Scientist: The target is an HPt domain-containing protein from Paracoccaceae: MINWTRVDELRCEVGEEAFAEVLELFLEEVDEVIGRLDPGRAPADLAADLHFVRGSALNLGFRDFCRRCQDVEHQLAEREDIDLAPLLAAYASAKAELLAKAWIRRDVA

The starting nanobody, numbered sequentially, is: QVQLQESGGGLVQPGGSLRLSCAASGSVDDIQLMGWYRQPPGKQREWVATISGLGNALYADSVKGRFAISRDNAKNTVYLQMNDLKPEDTAVYYCNARSDSSASWGQGTQVTVSS

Computed backbone of the complex, before any changes:
Amino acid sequence: MINWTRVDELRCEVGEEAFAEVLELFLEEVDEVIGRLDPGRAPADLAADLHFVRGSALNLGFRDFCRRCQDVEHQLAEREDIDLAPLLAAYASAKAELLAKAWIRRDVA
Amino acid sequence: QVQLQESGGGLVQPGGSLRLSCAASGSVDDIQLMGWYRQPPGKQREWVATISGLGNALYADSVKGRFAISRDNAKNTVYLQMNDLKPEDTAVYYCNARSDSSASWGQGTQVTVSS
């Protein structure tokens, strides 16, 4: 589920000229971080990546993905075992929705 | 809350260069985008350049190849290097920062390109 209110706020703040490029840039940056997530990494490095990517993903309206990032960050802080599968699934779902509906919104707008 | 302070504006001849700075303070760890906008005399504010938290830069067509945006994370400062300046670049330049749910604007710095 995409928080389209957040996406619309981004459009208003950066302006129409920049919006499509900024949206694509955020998605590319999140993709990059997602591609290097690994439970075997140092916990501090993994937590920093999750914290950063959560901030970027908020601008994409990825509500569930961002909540999953916070859950894993908390698990790392508590030295609990982590499972990235729910987070990766939430990302894939949010990305698919964004790509399917963002083109429609851009075409109609 | 993020507070922004621009500097580096001034008077320059056509073809000259200026480097603008924007120092951010306050809740700077939450900044996702920083950018530069400008307001030419008697016109509306327009986008110039944006830089992401990872340092990737985007530019308006009118400034591509002449302007370069960069950031120094240690100083929480964003720069706009402006080269090959033209009279139409004359404007008040504003720094903008977007955090998780809000945006902040600086007070502006005047750039004047004149013979």

Colleague: All structures and binding effects here come from a prediction model, not from laboratory measurement.

Scientist: Round one is D100R in CDR3. The aspartate lies against target L58, and its backbone hydrogen-bonds to target R6. What happens?

Colleague: By the model, binding is about as likely as before, so the starting design remains the baseline. The arginine keeps both contacts and reaches target H51 and G55, but it also approaches target R54. That repulsion may cancel any gain.

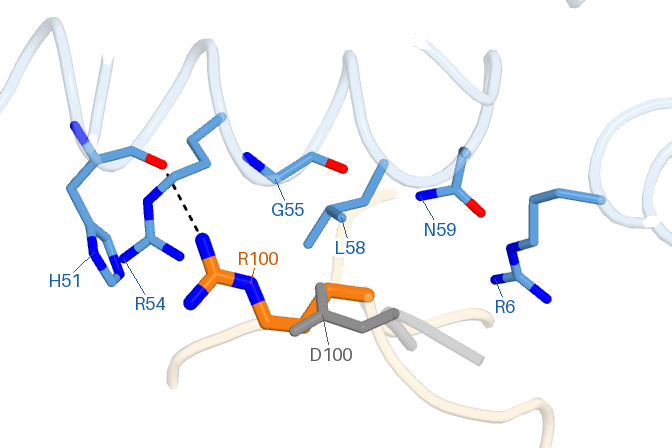
D100R near target R6, H51, R54 and L58, with the old side chain gray, the new one orange and target residues blue. The close-ups each come from a single predicted structure, whose polar contacts are dashed; a bond that most other predictions lack is treated as absent in the text.

Scientist: What about L33P in CDR1, where leucine rests on target V22 and F26?

Colleague: The predicted chance of binding hardly moves, and the baseline stands. The nanobody settles differently, with proline meeting target F26, G55 and N59, and its framework gaining contacts with target E13 and V14. This looks like an even trade.

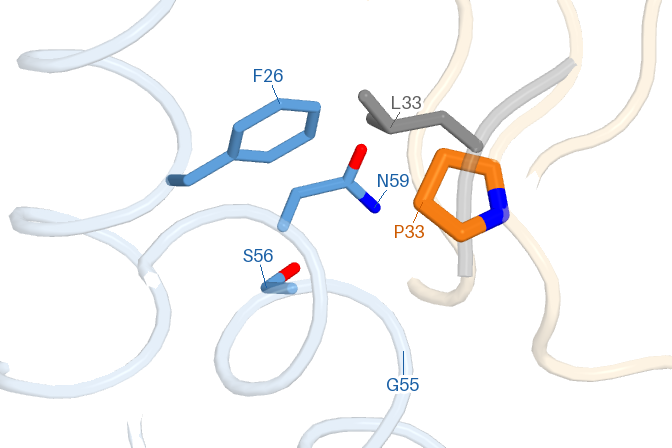
L33P near target F26, G55 and N59, with the old binder laid onto the new pose.

Scientist: Round three is L54F in CDR2. That leucine touches target E29 and F52.

Colleague: The model finds it no more or less likely to bind, so leucine stays. The ring keeps both neighbors and adds target V33 as the binder repositions, but the extra surface apparently buys nothing.

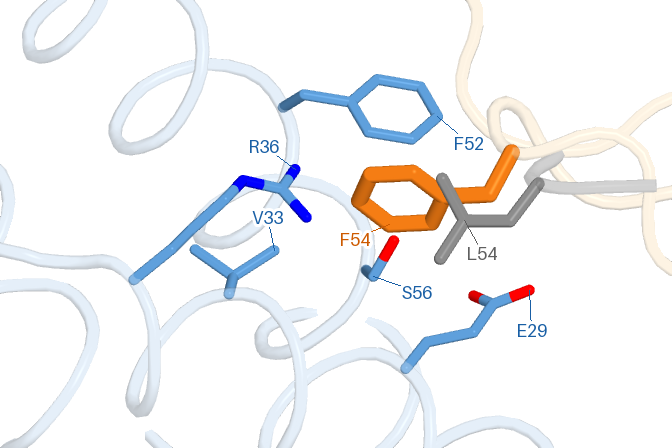
L54F beside target E29, V33 and F52.

Scientist: Next come Q32N, N56R, A57L and D100G together. Binder Q32 contacts target F26, G55 and the S56 backbone, while N56 touches target L25 and hydrogen-bonds to E29. A57 has no lasting contact, and D100 meets target R6 and L58.

Colleague: This design is more likely to bind, by the model, and becomes the baseline. Binder R56 forms salt bridges with target E28, E29 and E32. N32 hydrogen-bonds to target N59, G100 keeps the backbone bond to target R6, and L57 stays off the interface. The backbone of binder L54 also gains a hydrogen bond to target E29. A positive charge suits that acidic patch, though no replacement can be credited alone.

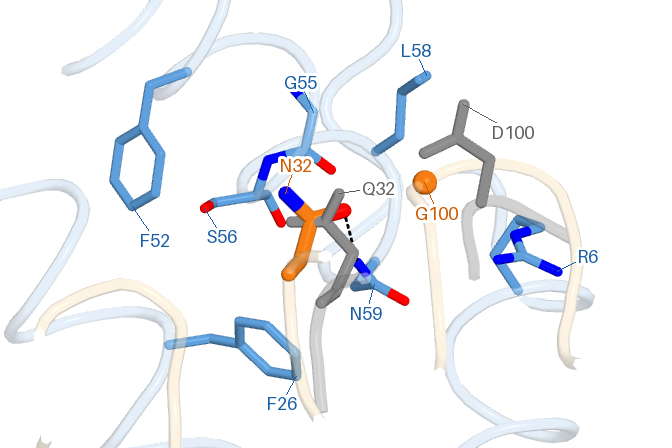
Q32N and D100G near target R6, F26, G55, S56 and N59.

Scientist: And A103S in CDR3? The alanine only grazes target E13.

Colleague: The model rates it more likely to bind, so it joins the baseline. Serine hydrogen-bonds to target E13, and giving that carboxylate a hydroxyl partner is the likely benefit. Elsewhere, the backbone of binder D61 bonds to target E17, while binder N32 lets go of target N59.

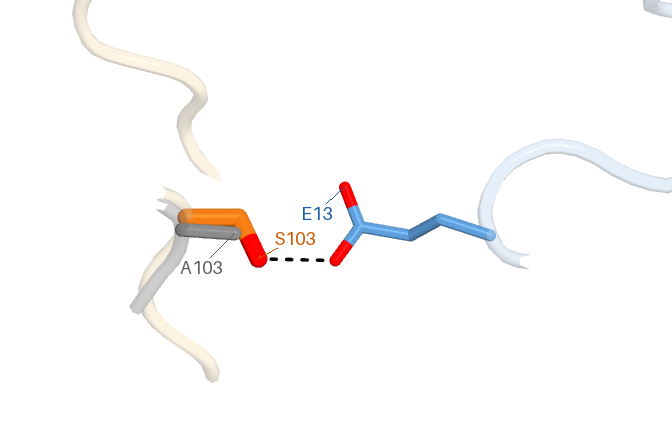
A103S beside target E13.

Scientist: Round six is S101T, at a serine lying against target R6.

Colleague: Binding is predicted to be about equally likely, and serine is kept. Threonine leans on target L58 instead, seemingly exchanging one modest contact for another.

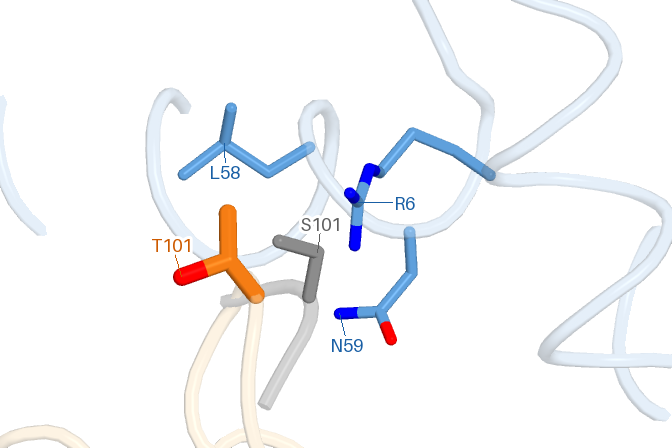
S101T near target R6, L58 and N59.

Scientist: Now take N32Q, R56N, G100D and S101D. Binder N32 touches target G55, R56 pairs with the glutamates, the G100 backbone now bonds to target N59, and S101 meets target R6.

Colleague: That combination is less likely to bind, by the model, and is dropped. N56 retains target L25 and a hydrogen bond to E29, but the salt bridges vanish. Q32 still touches target G55, D100 trades the backbone bond for contact with target L58, and D101 scarcely reaches target R6. Losing the charge pairing plausibly matters, though the effects are entangled.

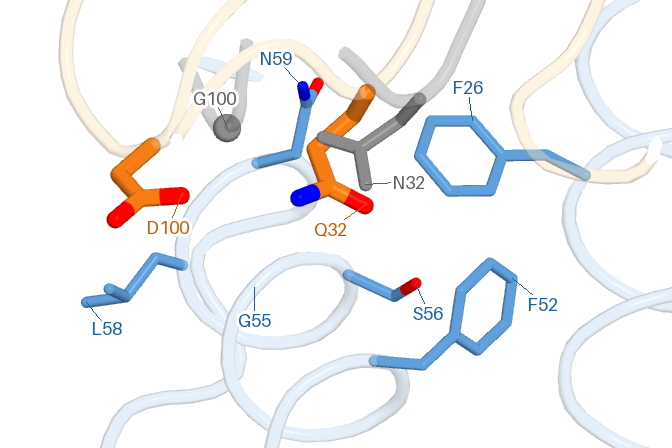
N32Q and G100D near target G55, L58 and N59.

Scientist: How does S52K fare? This CDR2 serine touches target L25 and hydrogen-bonds to E29.

Colleague: The model makes binding less likely, so serine remains. Lysine forms a salt bridge with target E29 and touches L25 and F26, but binder L54 loses its hold on target E29 and F52. The long side chain probably gains its bridge at its neighbor's expense.

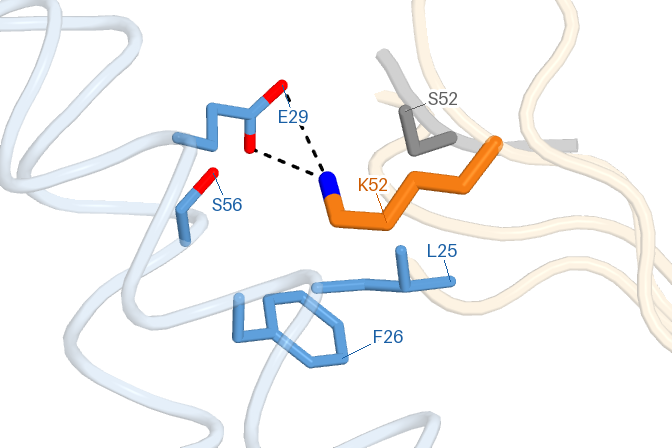
S52K among target L25, F26 and E29.

Scientist: Round nine is L58Y. The binder's leucine sits against target E21, V22 and L25.

Colleague: It is far less likely to bind, by the model, and is set aside. Tyrosine keeps target E21 and L25 but loses V22, and the bond from binder D61 to target E17 disappears. I infer that leucine fits this largely hydrophobic patch on the helix in a way that a longer, flat ring cannot.

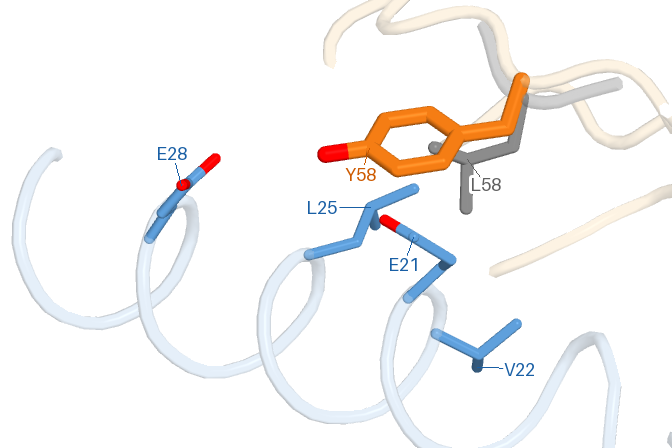
L58Y against target E21, V22 and L25.

Scientist: What about L54I? The leucine now contacts target E29, E32 and F52, with its backbone bonded to E29.

Colleague: Predicted binding becomes less likely, and the baseline is unchanged. Isoleucine loses target E32 and the backbone bond, while binder R56 loses its salt bridge to target E29. Branching next to the backbone may disturb how the loop sits.

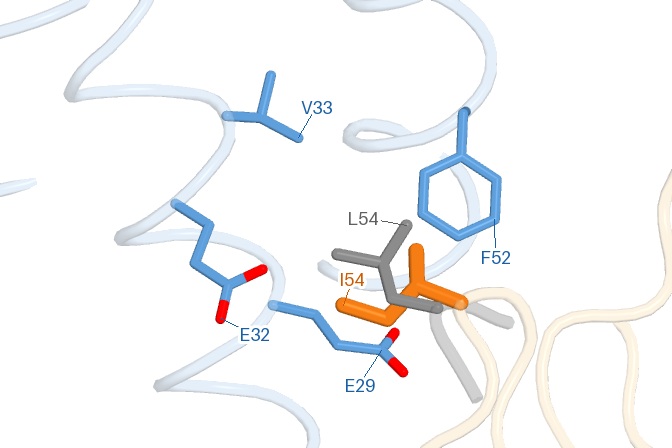
L54I near target E29, E32 and F52.

Scientist: Next are S52N, R56T, L58Y and G100D. Binder S52 bonds to target E29, R56 pairs with the glutamates, L58 covers target E21, V22 and L25, and G100 bonds to target N59.

Colleague: The model judges this far less likely to bind, so none is kept. N52 still bonds to target E29, and D100 meets target R6 and L58. However, T56 falls out of contact and Y58 holds only target L25. L58Y was very costly alone and could explain much of this, with the missing salt bridges perhaps adding to it.

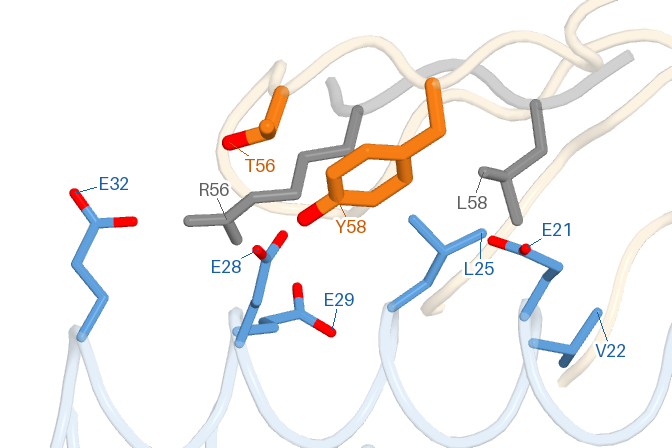
R56T and L58Y near target V22, L25, E28, E29 and E32.

Scientist: Round twelve is L54W, again replacing the leucine against target E29, E32 and F52.

Colleague: By the model, it is less likely to bind, and leucine stays. Tryptophan reaches target V33 and R36, but target E29 loses both the backbone bond and its salt bridge with binder R56, just as with isoleucine. Those links seem worth more than added bulk.

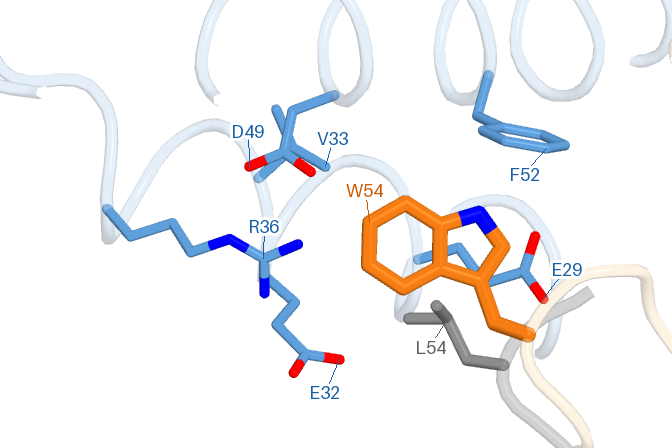
L54W near target E29, V33, R36 and F52.

Scientist: Consider S52D, G53R, G100S and S101T. Binder S52 bonds to target E29, G53 brushes target E29 and F52, G100 bonds to target N59, and S101 touches target R6.

Colleague: The modelled likelihood of binding is about level, so the baseline holds. D52 loses its bond to target E29, as does binder L54, but R53 forms a salt bridge there and hydrogen-bonds to target F52 and S56. S100 contacts target R6, G55 and L58, while T101 only skims R6. The arginine may compensate for the losses.

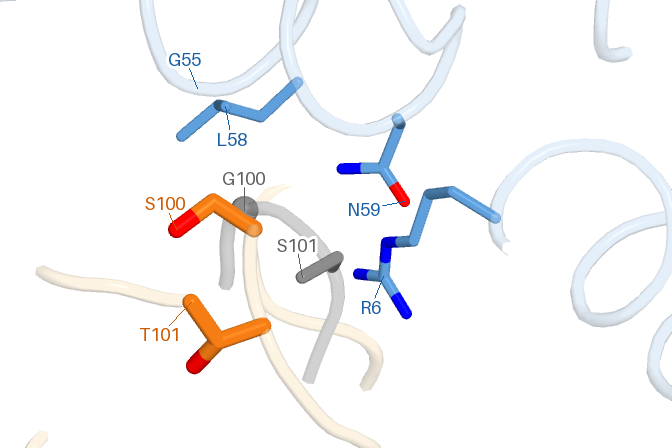
G100S and S101T near target R6, G55, L58 and N59.

Scientist: And V28I in CDR1? That valine makes no consistent contact with the target.

Colleague: Binding is more likely, by the model, and this becomes the baseline. Isoleucine stays clear of the target too, but binder D29 takes over the hydrogen bond to target H51 from D30, which now bonds to the backbone of target F52. The effect is presumably indirect, through the loop's shape.

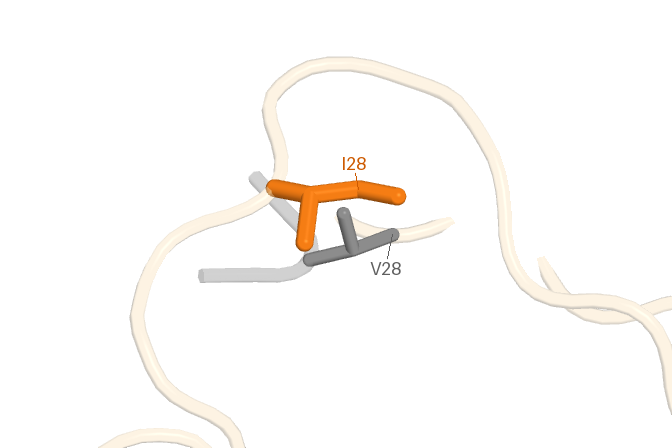
V28I, with no target residue close enough to be drawn.

Scientist: Round fifteen is L54Y, at the leucine touching target E29, E32 and F52.

Colleague: The model finds it less likely to bind, so it is not carried forward. Tyrosine adds target V33 but gives up E32 and the backbone bond to E29, and some CDR1 contacts go too. Phenylalanine was tolerated before that backbone bond existed, so it may have had less to lose.

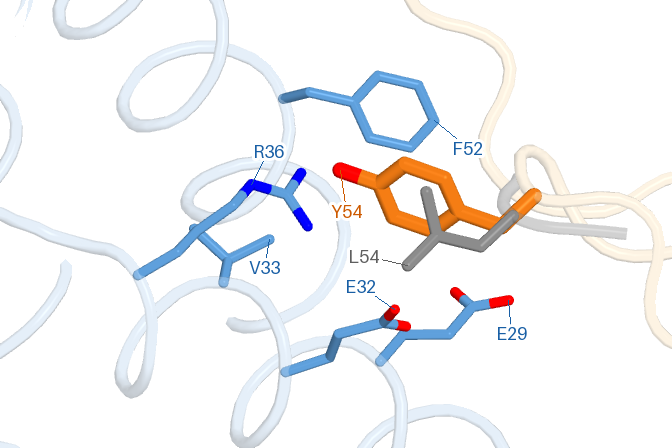
L54Y near target E29, E32, V33 and F52.

Scientist: What of D30E, G55I, R56E and S101H? Binder D30 holds target F52, G55 just skirts target E29, R56 pairs with the glutamates, and S101 meets target R6.

Colleague: Together they are far less likely to bind, by the model, and are discarded. E56 loses the salt bridges and puts a negative charge near target E28. E30 only grazes target H51, I55 finds no partner, and H101 moves to target L58. The charge reversal is a natural suspect, but CDR1 loosens as well.

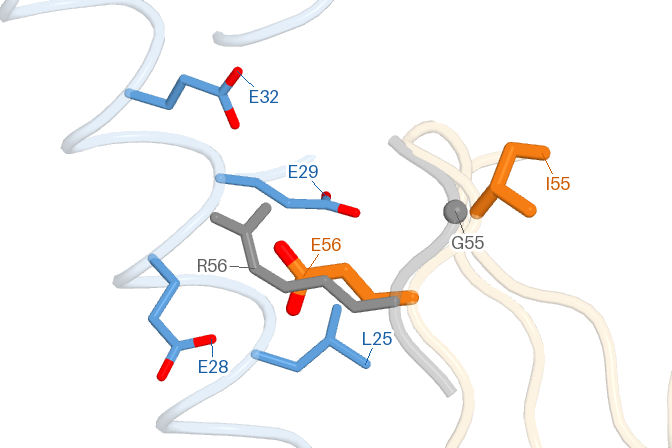
R56E and G55I near target L25, E28, E29 and E32.

Scientist: Now S52H, G53R, L54S and R98Q. Binder S52, G53 and L54 surround target E29. R98 touches target L10, forms a salt bridge with E13 and hydrogen-bonds to N59.

Colleague: The prediction makes binding far less likely, leaving the baseline as it is. H52 and R53 both engage target E29, but S54 loses contact altogether. Q98 keeps target L10 and hydrogen-bonds to R6 and E13, without the salt bridge. Removing a hydrophobic contact and a charge pair could each hurt, and this round cannot separate them.

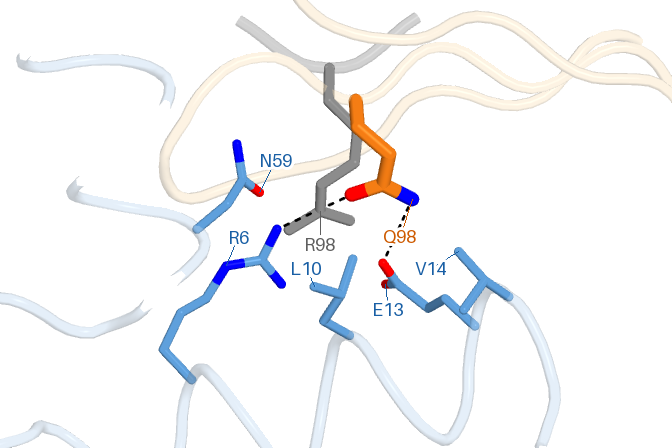
R98Q near target R6, L10, E13 and N59.

Scientist: Round eighteen brings S52A, L54M, N96P and G100A. Binder S52 and L54 bond to target E29, N96 lightly touches target E13, and G100 bonds to target N59.

Colleague: This is far less likely to bind, by the model, and is not adopted. The nanobody shifts, and CDR1 loses contacts with target H51 and F52. M54 keeps the backbone bond to target E29, but A52 and A100 lose their hydrogen bonds and P96 sits out of contact. Proline might distort the base of CDR3, though the contacts single out no cause.

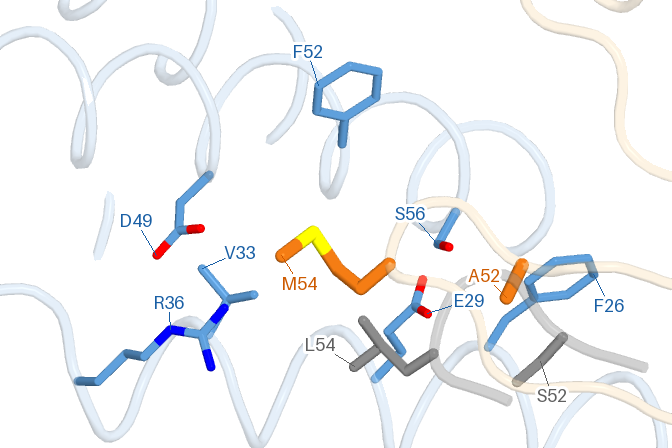
L54M and S52A near target F26, E29, V33 and F52.

Scientist: Which design is best overall?

Colleague: The one carrying V28I, Q32N, N56R, A57L, D100G and A103S. The model is confident in its interface and rates it far more likely to bind than the start: QVQLQESGGGLVQPGGSLRLSCAASGSIDDINLMGWYRQPPGKQREWVATISGLGRLLYADSVKGRFAISRDNAKNTVYLQMNDLKPEDTAVYYCNARSGSSSSWGQGTQVTVSS

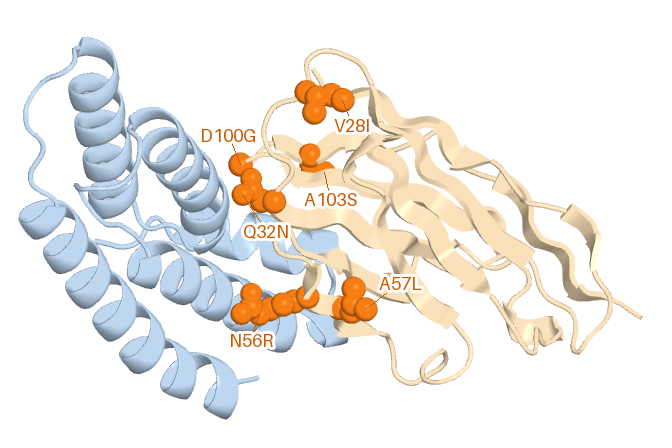
The final complex, with the target pale blue, the binder pale orange and side chains that differ from the start as orange spheres.

Scientist: So what does this target want from a binder?

Colleague: The predictions favor positive charges and hydrogen-bond donors facing its glutamates. Binder R56 serves target E28, E29 and E32, although it was never tested alone, and a small serine at binder 52 also bonds to E29. Binder R98 and S103 serve target E13.

They also favor leucine at binder 58, against target V22 and L25, and at binder 54, against target F52. In CDR1, the polar D29, D30 and N32 hold target H51, F52 and S56, apparently helped by I28 behind them. Binder positions 33, 100 and 101 seem more tolerant.

The predictions argue against tyrosine at binder 58, lysine at 52, and isoleucine, tryptophan or tyrosine at 54. Losing the positive charge at 56 also looks risky. Extra contacts are not expected to help binding when they disrupt the network around target E29.